Substitutions in a minibinder against a Saccharibacillus SMI1/KNR4 family protein

The target was an SMI1/KNR4 family protein from Saccharibacillus.

Target sequence: MNIPAMIQKLRGYGLVFDPGLTPEEVERVEREYGILFPPDLRALLEAAVPRGEKFPNWRDFSERNKRRIREKLDWPLEALLFDVEYNRYWHADWGDRPSDLNEAKEAASRFYHTNIPKLIPIYGHRYLPETPHETENPVFSVWQADVIPYGEDLKQYFEIEFGGRPYTDLRYENVKPIVFWRELSE

Starting binder sequence: MKNEKVKKKLIESFYYKKKVAIIFKKMGLKKLAEKRLEKMKSLIEFFSKYSSSKEKIELFKKLVELVEKL

In silico complex, binder last:
Amino acid sequence: MNIPAMIQKLRGYGLVFDPGLTPEEVERVEREYGILFPPDLRALLEAAVPRGEKFPNWRDFSERNKRRIREKLDWPLEALLFDVEYNRYWHADWGDRPSDLNEAKEAASRFYHTNIPKLIPIYGHRYLPETPHETENPVFSVWQADVIPYGEDLKQYFEIEFGGRPYTDLRYENVKPIVFWRELSE
Amino acid sequence: MKNEKVKKKLIESFYYKKKVAIIFKKMGLKKLAEKRLEKMKSLIEFFSKYSSSKEKIELFKKLVELVEKL
């Protein structure tokens, strides 16, 4: 992916950017939230940081903004737990569902934190998986346990979200098989 | 208060799944669309535990039928 060309394209779509994160700022963000930016997201954020209400403000370390980012990071688990309680959701790999609701939620949470790739918020409820640690991971849209891919990679995602590219250009056979999330999206 | 928050989330989830089911039908992804329709039906069942509105429940059932026919 050509990062300068992508930023130029996004400016043409009407996006406004702040200067990129310094390496020290990236390390501070990763330490603060316990995340590791995938290489292409890191390269993008080091080149320029998009502005907007739906973009995470990675440079703002106020307690209020840290809470907002943690809420976004927690959103996928909270969404799954809602469906565990209110939509009969139970994943095949979680074993037999405990009859007690609190035990069921605890089992789902343990599996989530142990086995499921973290999702890093990029815009609103759009997420980039943290693992595998490589470029061209798909972007997912997350609402409760109803997850769909929203880009085969970051480039396609930005074209769909901001550039007017139709969602129907996305081909499921091209979506990288991200552990748990790809299967959940089906 | 808790019941109203739960009802609101069930309604939001129902309409989101409806939107996704329509998109998947446009793409020819019939099994993925059917999975969302099945989840919509389940959400109607859970919604009925928190609401006595027969009008809303009937509307939701009709919306499922309309998406099934697309």

All structures and binding effects here were predicted, not measured, and may be mistaken.

1. The first variant changed the binder from L to R at position 32, in helix 2, where leucine lay against the target's Y172 and E186. The prediction came out about level, and the starting design remained the baseline. Arginine kept those contacts and formed a salt bridge with E186, a gain perhaps cancelled by binder K35 losing its hydrogen bond to the E186 backbone.

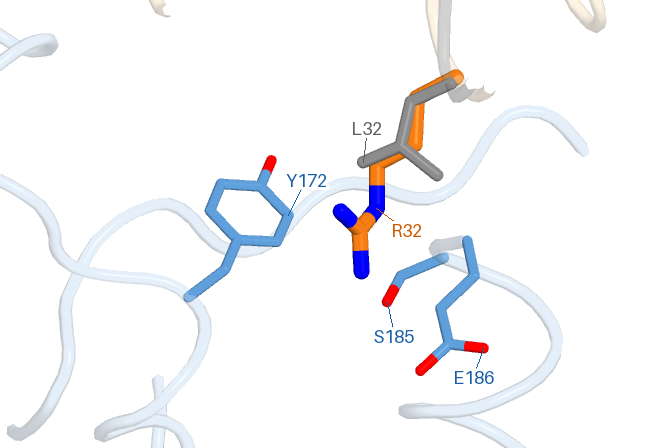
L to R at position 32, with the old side chain gray, the new one orange, and target Y172, S185 and E186 blue. Throughout, dashed lines are the polar contacts of just the one model drawn; the text follows the consensus of the predictions, so the two can differ.

2. Next came R to K at position 36. This helix 2 arginine paired with target D146 and hydrogen-bonded to the backbone of V147, S185 and E186. The variant came out behind in the prediction. Lysine kept only the salt bridge, suggesting that positive charge could not replace the reach and hydrogen bonding of arginine's guanidinium group.

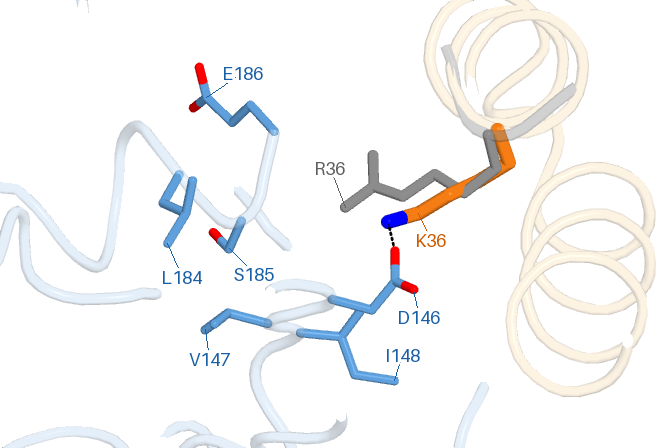
R to K at position 36, near target D146, V147, S185 and E186.

3. This variant combined S to R at position 13 and Y to V at position 16, in helix 1, with L to Y at position 43, in helix 2. On the target, the serine had grazed Q144, the tyrosine had bonded to S141 and rested on W143 and D146, and the leucine had touched N87. By the model, the variant was far more likely to bind, and it became the baseline. R13 formed a salt bridge with target D83, bonded to the A79 backbone and lay against F82 and Q144. Y43 also bonded to D83, while V16 kept the old packing without the S141 bond. Engaging D83 from both helices probably helped, though no substitution was tested alone.

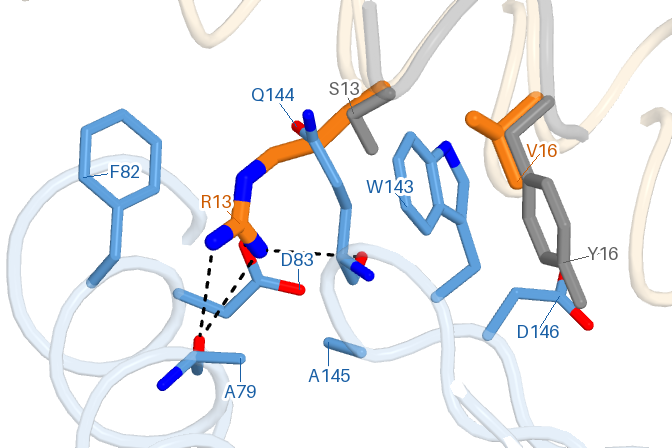
S to R at position 13 and Y to V at position 16, near target A79, F82, D83, W143, Q144 and D146.

4. R to Q at position 13, K to Y at position 39 and Y to M at position 43 altered the binder's new partners for target D83, plus a lysine that brushed D83, N87 and Y89. The variant fell far behind in the prediction. Q13 hydrogen-bonded to target D83 and N87, but Y39 and M43 made little contact. Losing the salt bridge and the tyrosine's hold on D83 was a plausible cause.

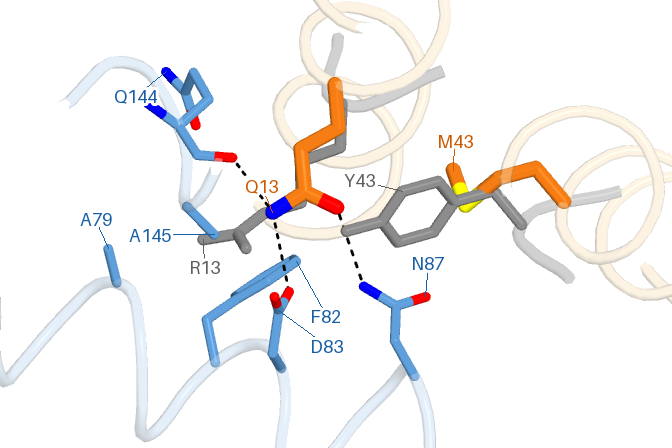
R to Q at position 13 and Y to M at position 43, near target F82, D83, N87 and Q144.

5. L to M at position 32 again replaced the leucine beside target Y172 and E186. The modelled chance of binding hardly moved, so the baseline stayed. Methionine made the same contacts, apparently serving as an equivalent hydrophobic filler.

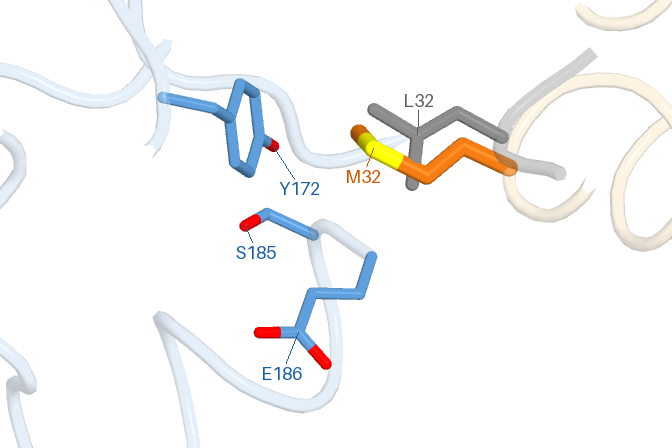
L to M at position 32, near target Y172 and E186.

6. K to Y at position 35 replaced a helix 2 lysine lying along target E186. The model made this variant far less likely to bind. Tyrosine scarcely reached E186. A flexible, positive side chain may have suited that acidic residue better, although the small contact change did not fully explain so large a drop.

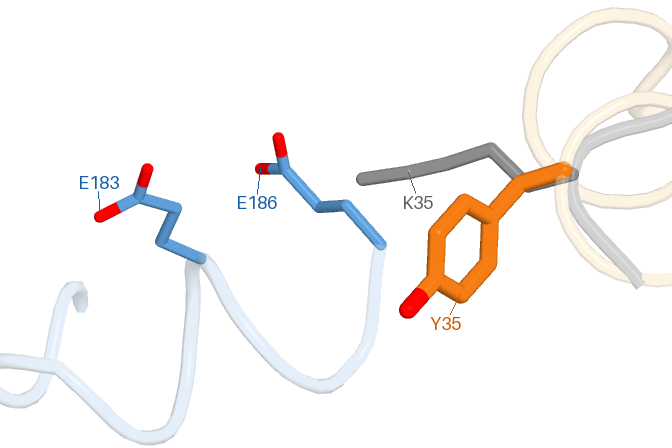
K to Y at position 35, near target E183 and E186.

7. L to V at position 10, E to Q at position 12 and F to Y at position 46 came together. The leucine had touched target F82, the glutamate had hydrogen-bonded to Q144, and the phenylalanine had covered Y86, N87 and R88. The prediction put the variant behind. V10 still met F82, but Q12 lost the bond and Y46 retained only Y86. Either loss could have mattered.

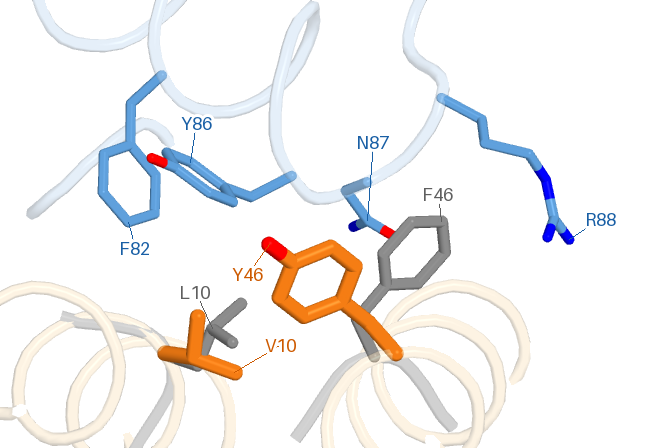
F to Y at position 46 and L to V at position 10, near target F82, Y86, N87 and R88.

8. V to H at position 6 changed a residue early in helix 1 that rested on target Y86. By the model, binding was far less likely. The binder could not be placed reliably, leaving no contacts to interpret. A larger, more polar ring may have fitted poorly against the target's aromatic surface.

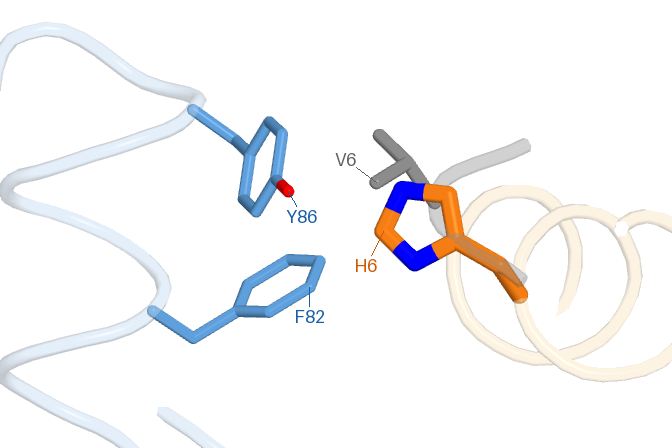
V to H at position 6, near target F82 and Y86.

9. E to R at position 12 was paired with R to L at position 36. The glutamate had bonded to target Q144, and the arginine had held D146 and nearby backbone. This variant came out far behind in the prediction, with no trustworthy arrangement of the complex. Leucine's side chain could supply none of the arginine's polar bonds, a likely cost, though position 12 may have contributed.

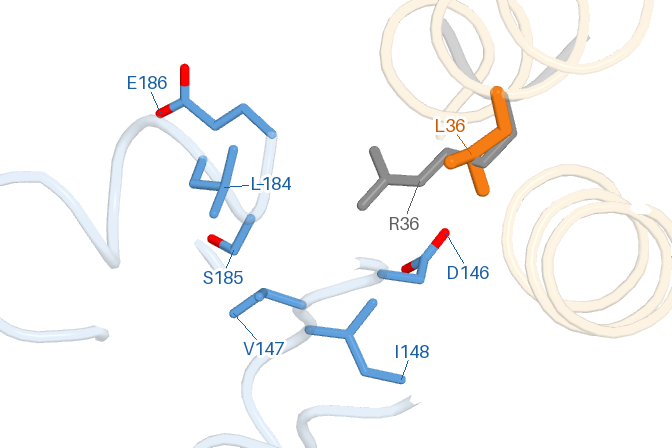
R to L at position 36, overlaid on the earlier design's pose, near target D146, V147, S185 and E186.

10. M to W at position 27 enlarged a residue late in helix 1 that sat against target Y167 and T168. The variant was less likely to bind, by the model. Tryptophan touched the same residues, so the contacts left the result unexplained.

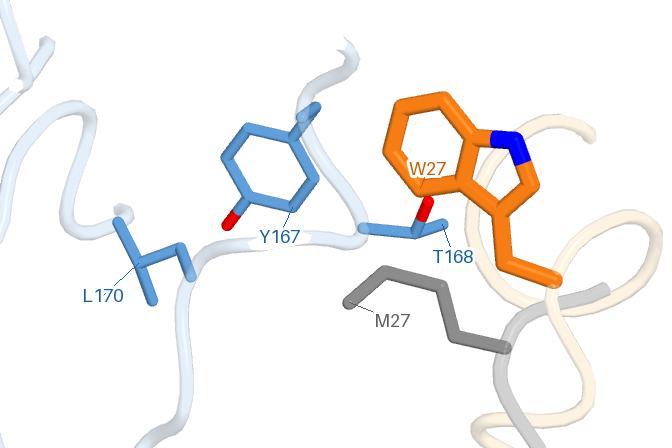
M to W at position 27, near target Y167, T168 and L170.

11. L to A at position 10 and E to N at position 12 shortened the side chains meeting target F82 and Q144, respectively. The prediction placed the variant far behind. A10 all but lost F82, N12 touched Q144 without a hydrogen bond, and binder Y50 left target Y86. Thinner packing over these aromatic residues probably contributed.

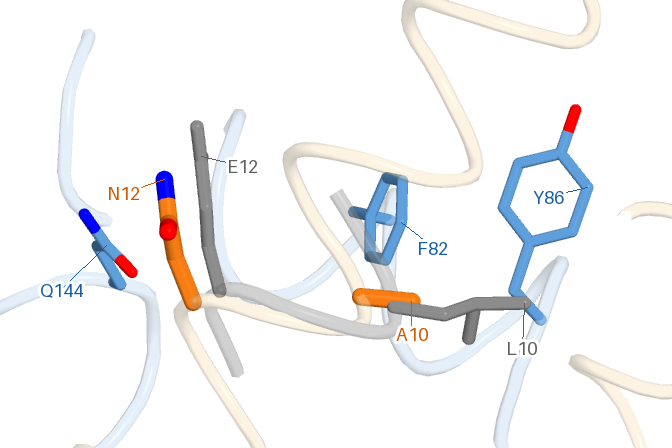
L to A at position 10 and E to N at position 12, near target F82, Y86 and Q144.

12. F to S at position 46 removed the helix 2 ring covering target Y86, N87 and R88. The variant came out ahead in the prediction and became the baseline. Serine hydrogen-bonded to N87 and the Y86 backbone, while binder V6 gained contact with target F82 and binder R13 bonded to Q144. This polar edge of a target helix seemed to prefer a small hydrogen-bonding group to a ring.

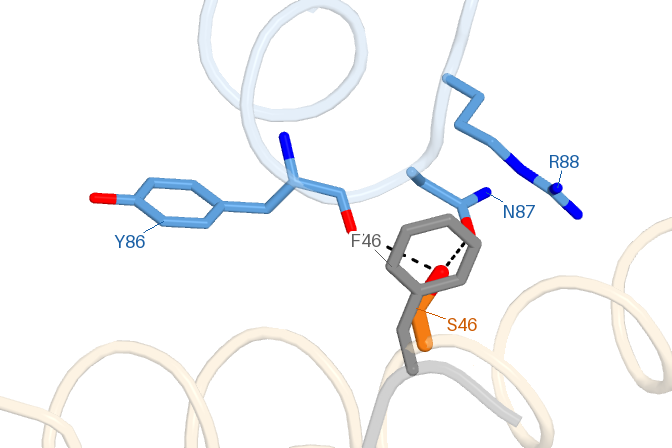
F to S at position 46, near target Y86, N87 and R88.

13. The substitutions were L to V at position 10, V to T at position 20 and L to K at position 29, in the binder's loop. The old residues had, respectively, touched target F82, skimmed D146 and I148, and leaned on Y172. By the model, binding became less likely. V10 kept F82, T20 bonded to D146, and K29 traded Y172 for a salt bridge with E173. The new polar contacts may not have repaid the loss of hydrophobic surface.

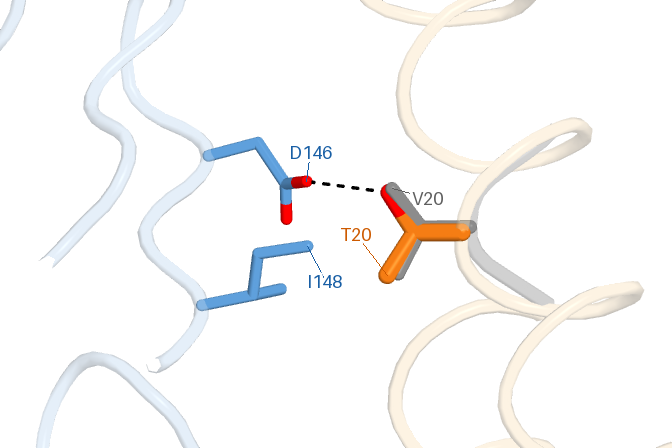
V to T at position 20, near target D146 and I148.

14. L to H at position 29 and L to F at position 32 replaced leucines that both touched target Y172, the latter also meeting E186. The variant moved ahead in the prediction, and both substitutions entered the baseline. H29 made little contact, F32 kept Y172 and E186, and binder E45 gained a salt bridge with target R88. Aromatic packing against Y172 was a plausible benefit, but neither substitution was isolated.

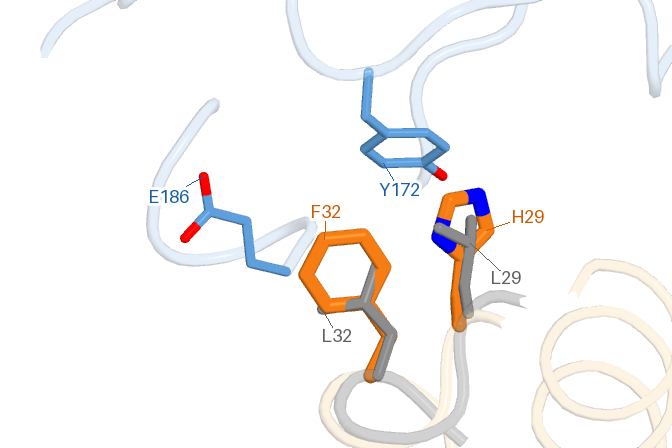
L to F at position 32 and L to H at position 29, near target Y172 and E186.

15. E to D at position 12 and R to M at position 36 changed the partner of target Q144 and the arginine holding D146 and the nearby backbone. The variant was far less likely to bind, by the model. D12 hardly reached Q144, and M36 merely rested on D146. The lost polar bonds probably explained this, in keeping with the other replacements of R36.

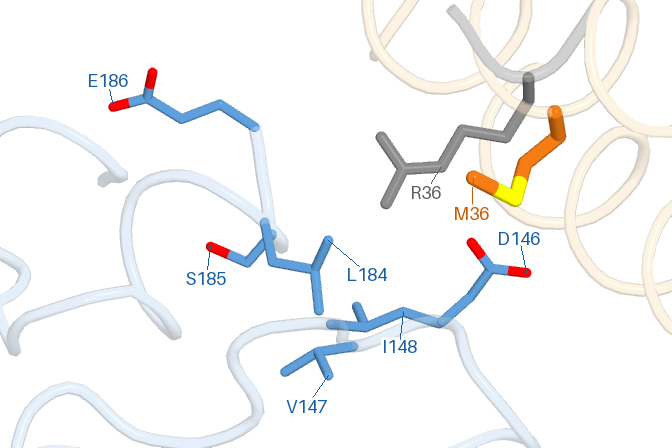
R to M at position 36, near target D146, V147, S185 and E186.

16. This variant carried E to Q at position 12, F to H at position 32 and Y to I at position 43. The glutamate had bonded to target Q144, the phenylalanine had met Y172 and E186, and the tyrosine had engaged D83 and N87. It came out behind in the prediction. Q12 kept its bond and H32 added one to the E186 backbone, but I43 lost D83, and binder S42 and S46 lost bonds to target N87 and Y86, respectively. A looser hold by helix 2 may have outweighed the gain.

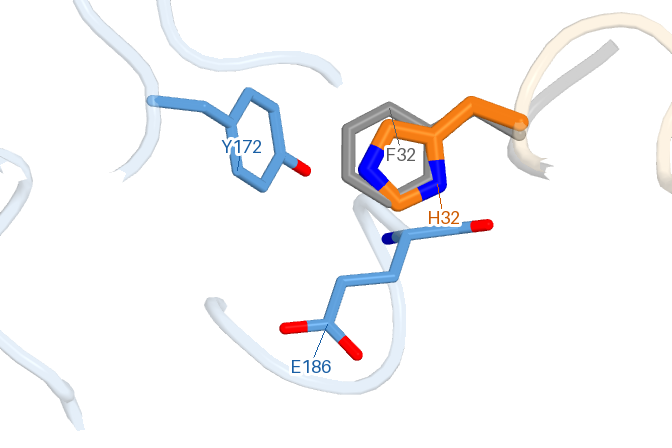
F to H at position 32, near target Y172 and E186.

The best design overall was variant 14, which the model made far more likely to bind than the start. It carried the new residues R13, V16, H29, F32, Y43 and S46.

Final binder sequence: MKNEKVKKKLIERFYVKKKVAIIFKKMGHKKFAEKRLEKMKSYIESFSKYSSSKEKIELFKKLVELVEKL

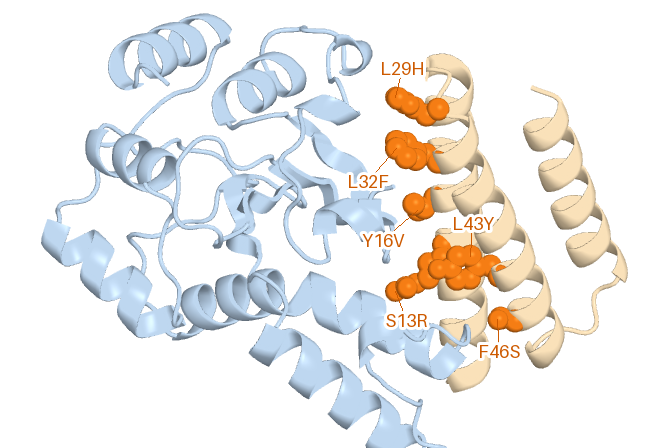
The final complex, with the target pale blue, the binder pale orange, and side chains that differ from the start as orange spheres.

Against this target, the predictions favored positive binder side chains facing acidic residues: R36 at D146 and the adjacent backbone, K35 along E186, and R13 at D83, joined there by a hydrogen bond from Y43. Single substitutions supported R36 and K35, whereas R13 and Y43 changed only in combinations.

They also favored hydrophobic binder residues on the target's aromatic rings, with V6 and L10 at F82 and Y86, M27 at Y167, and F32 at Y172. Small, polar S46 suited the target's Y86 backbone and N87, and binder E12 remained bonded to Q144. The changes to avoid, by the model, were replacing R36 even with lysine, putting the tested rings at positions 6, 27 or 35, and, less certainly, shortening L10 or giving up the bonds to D83.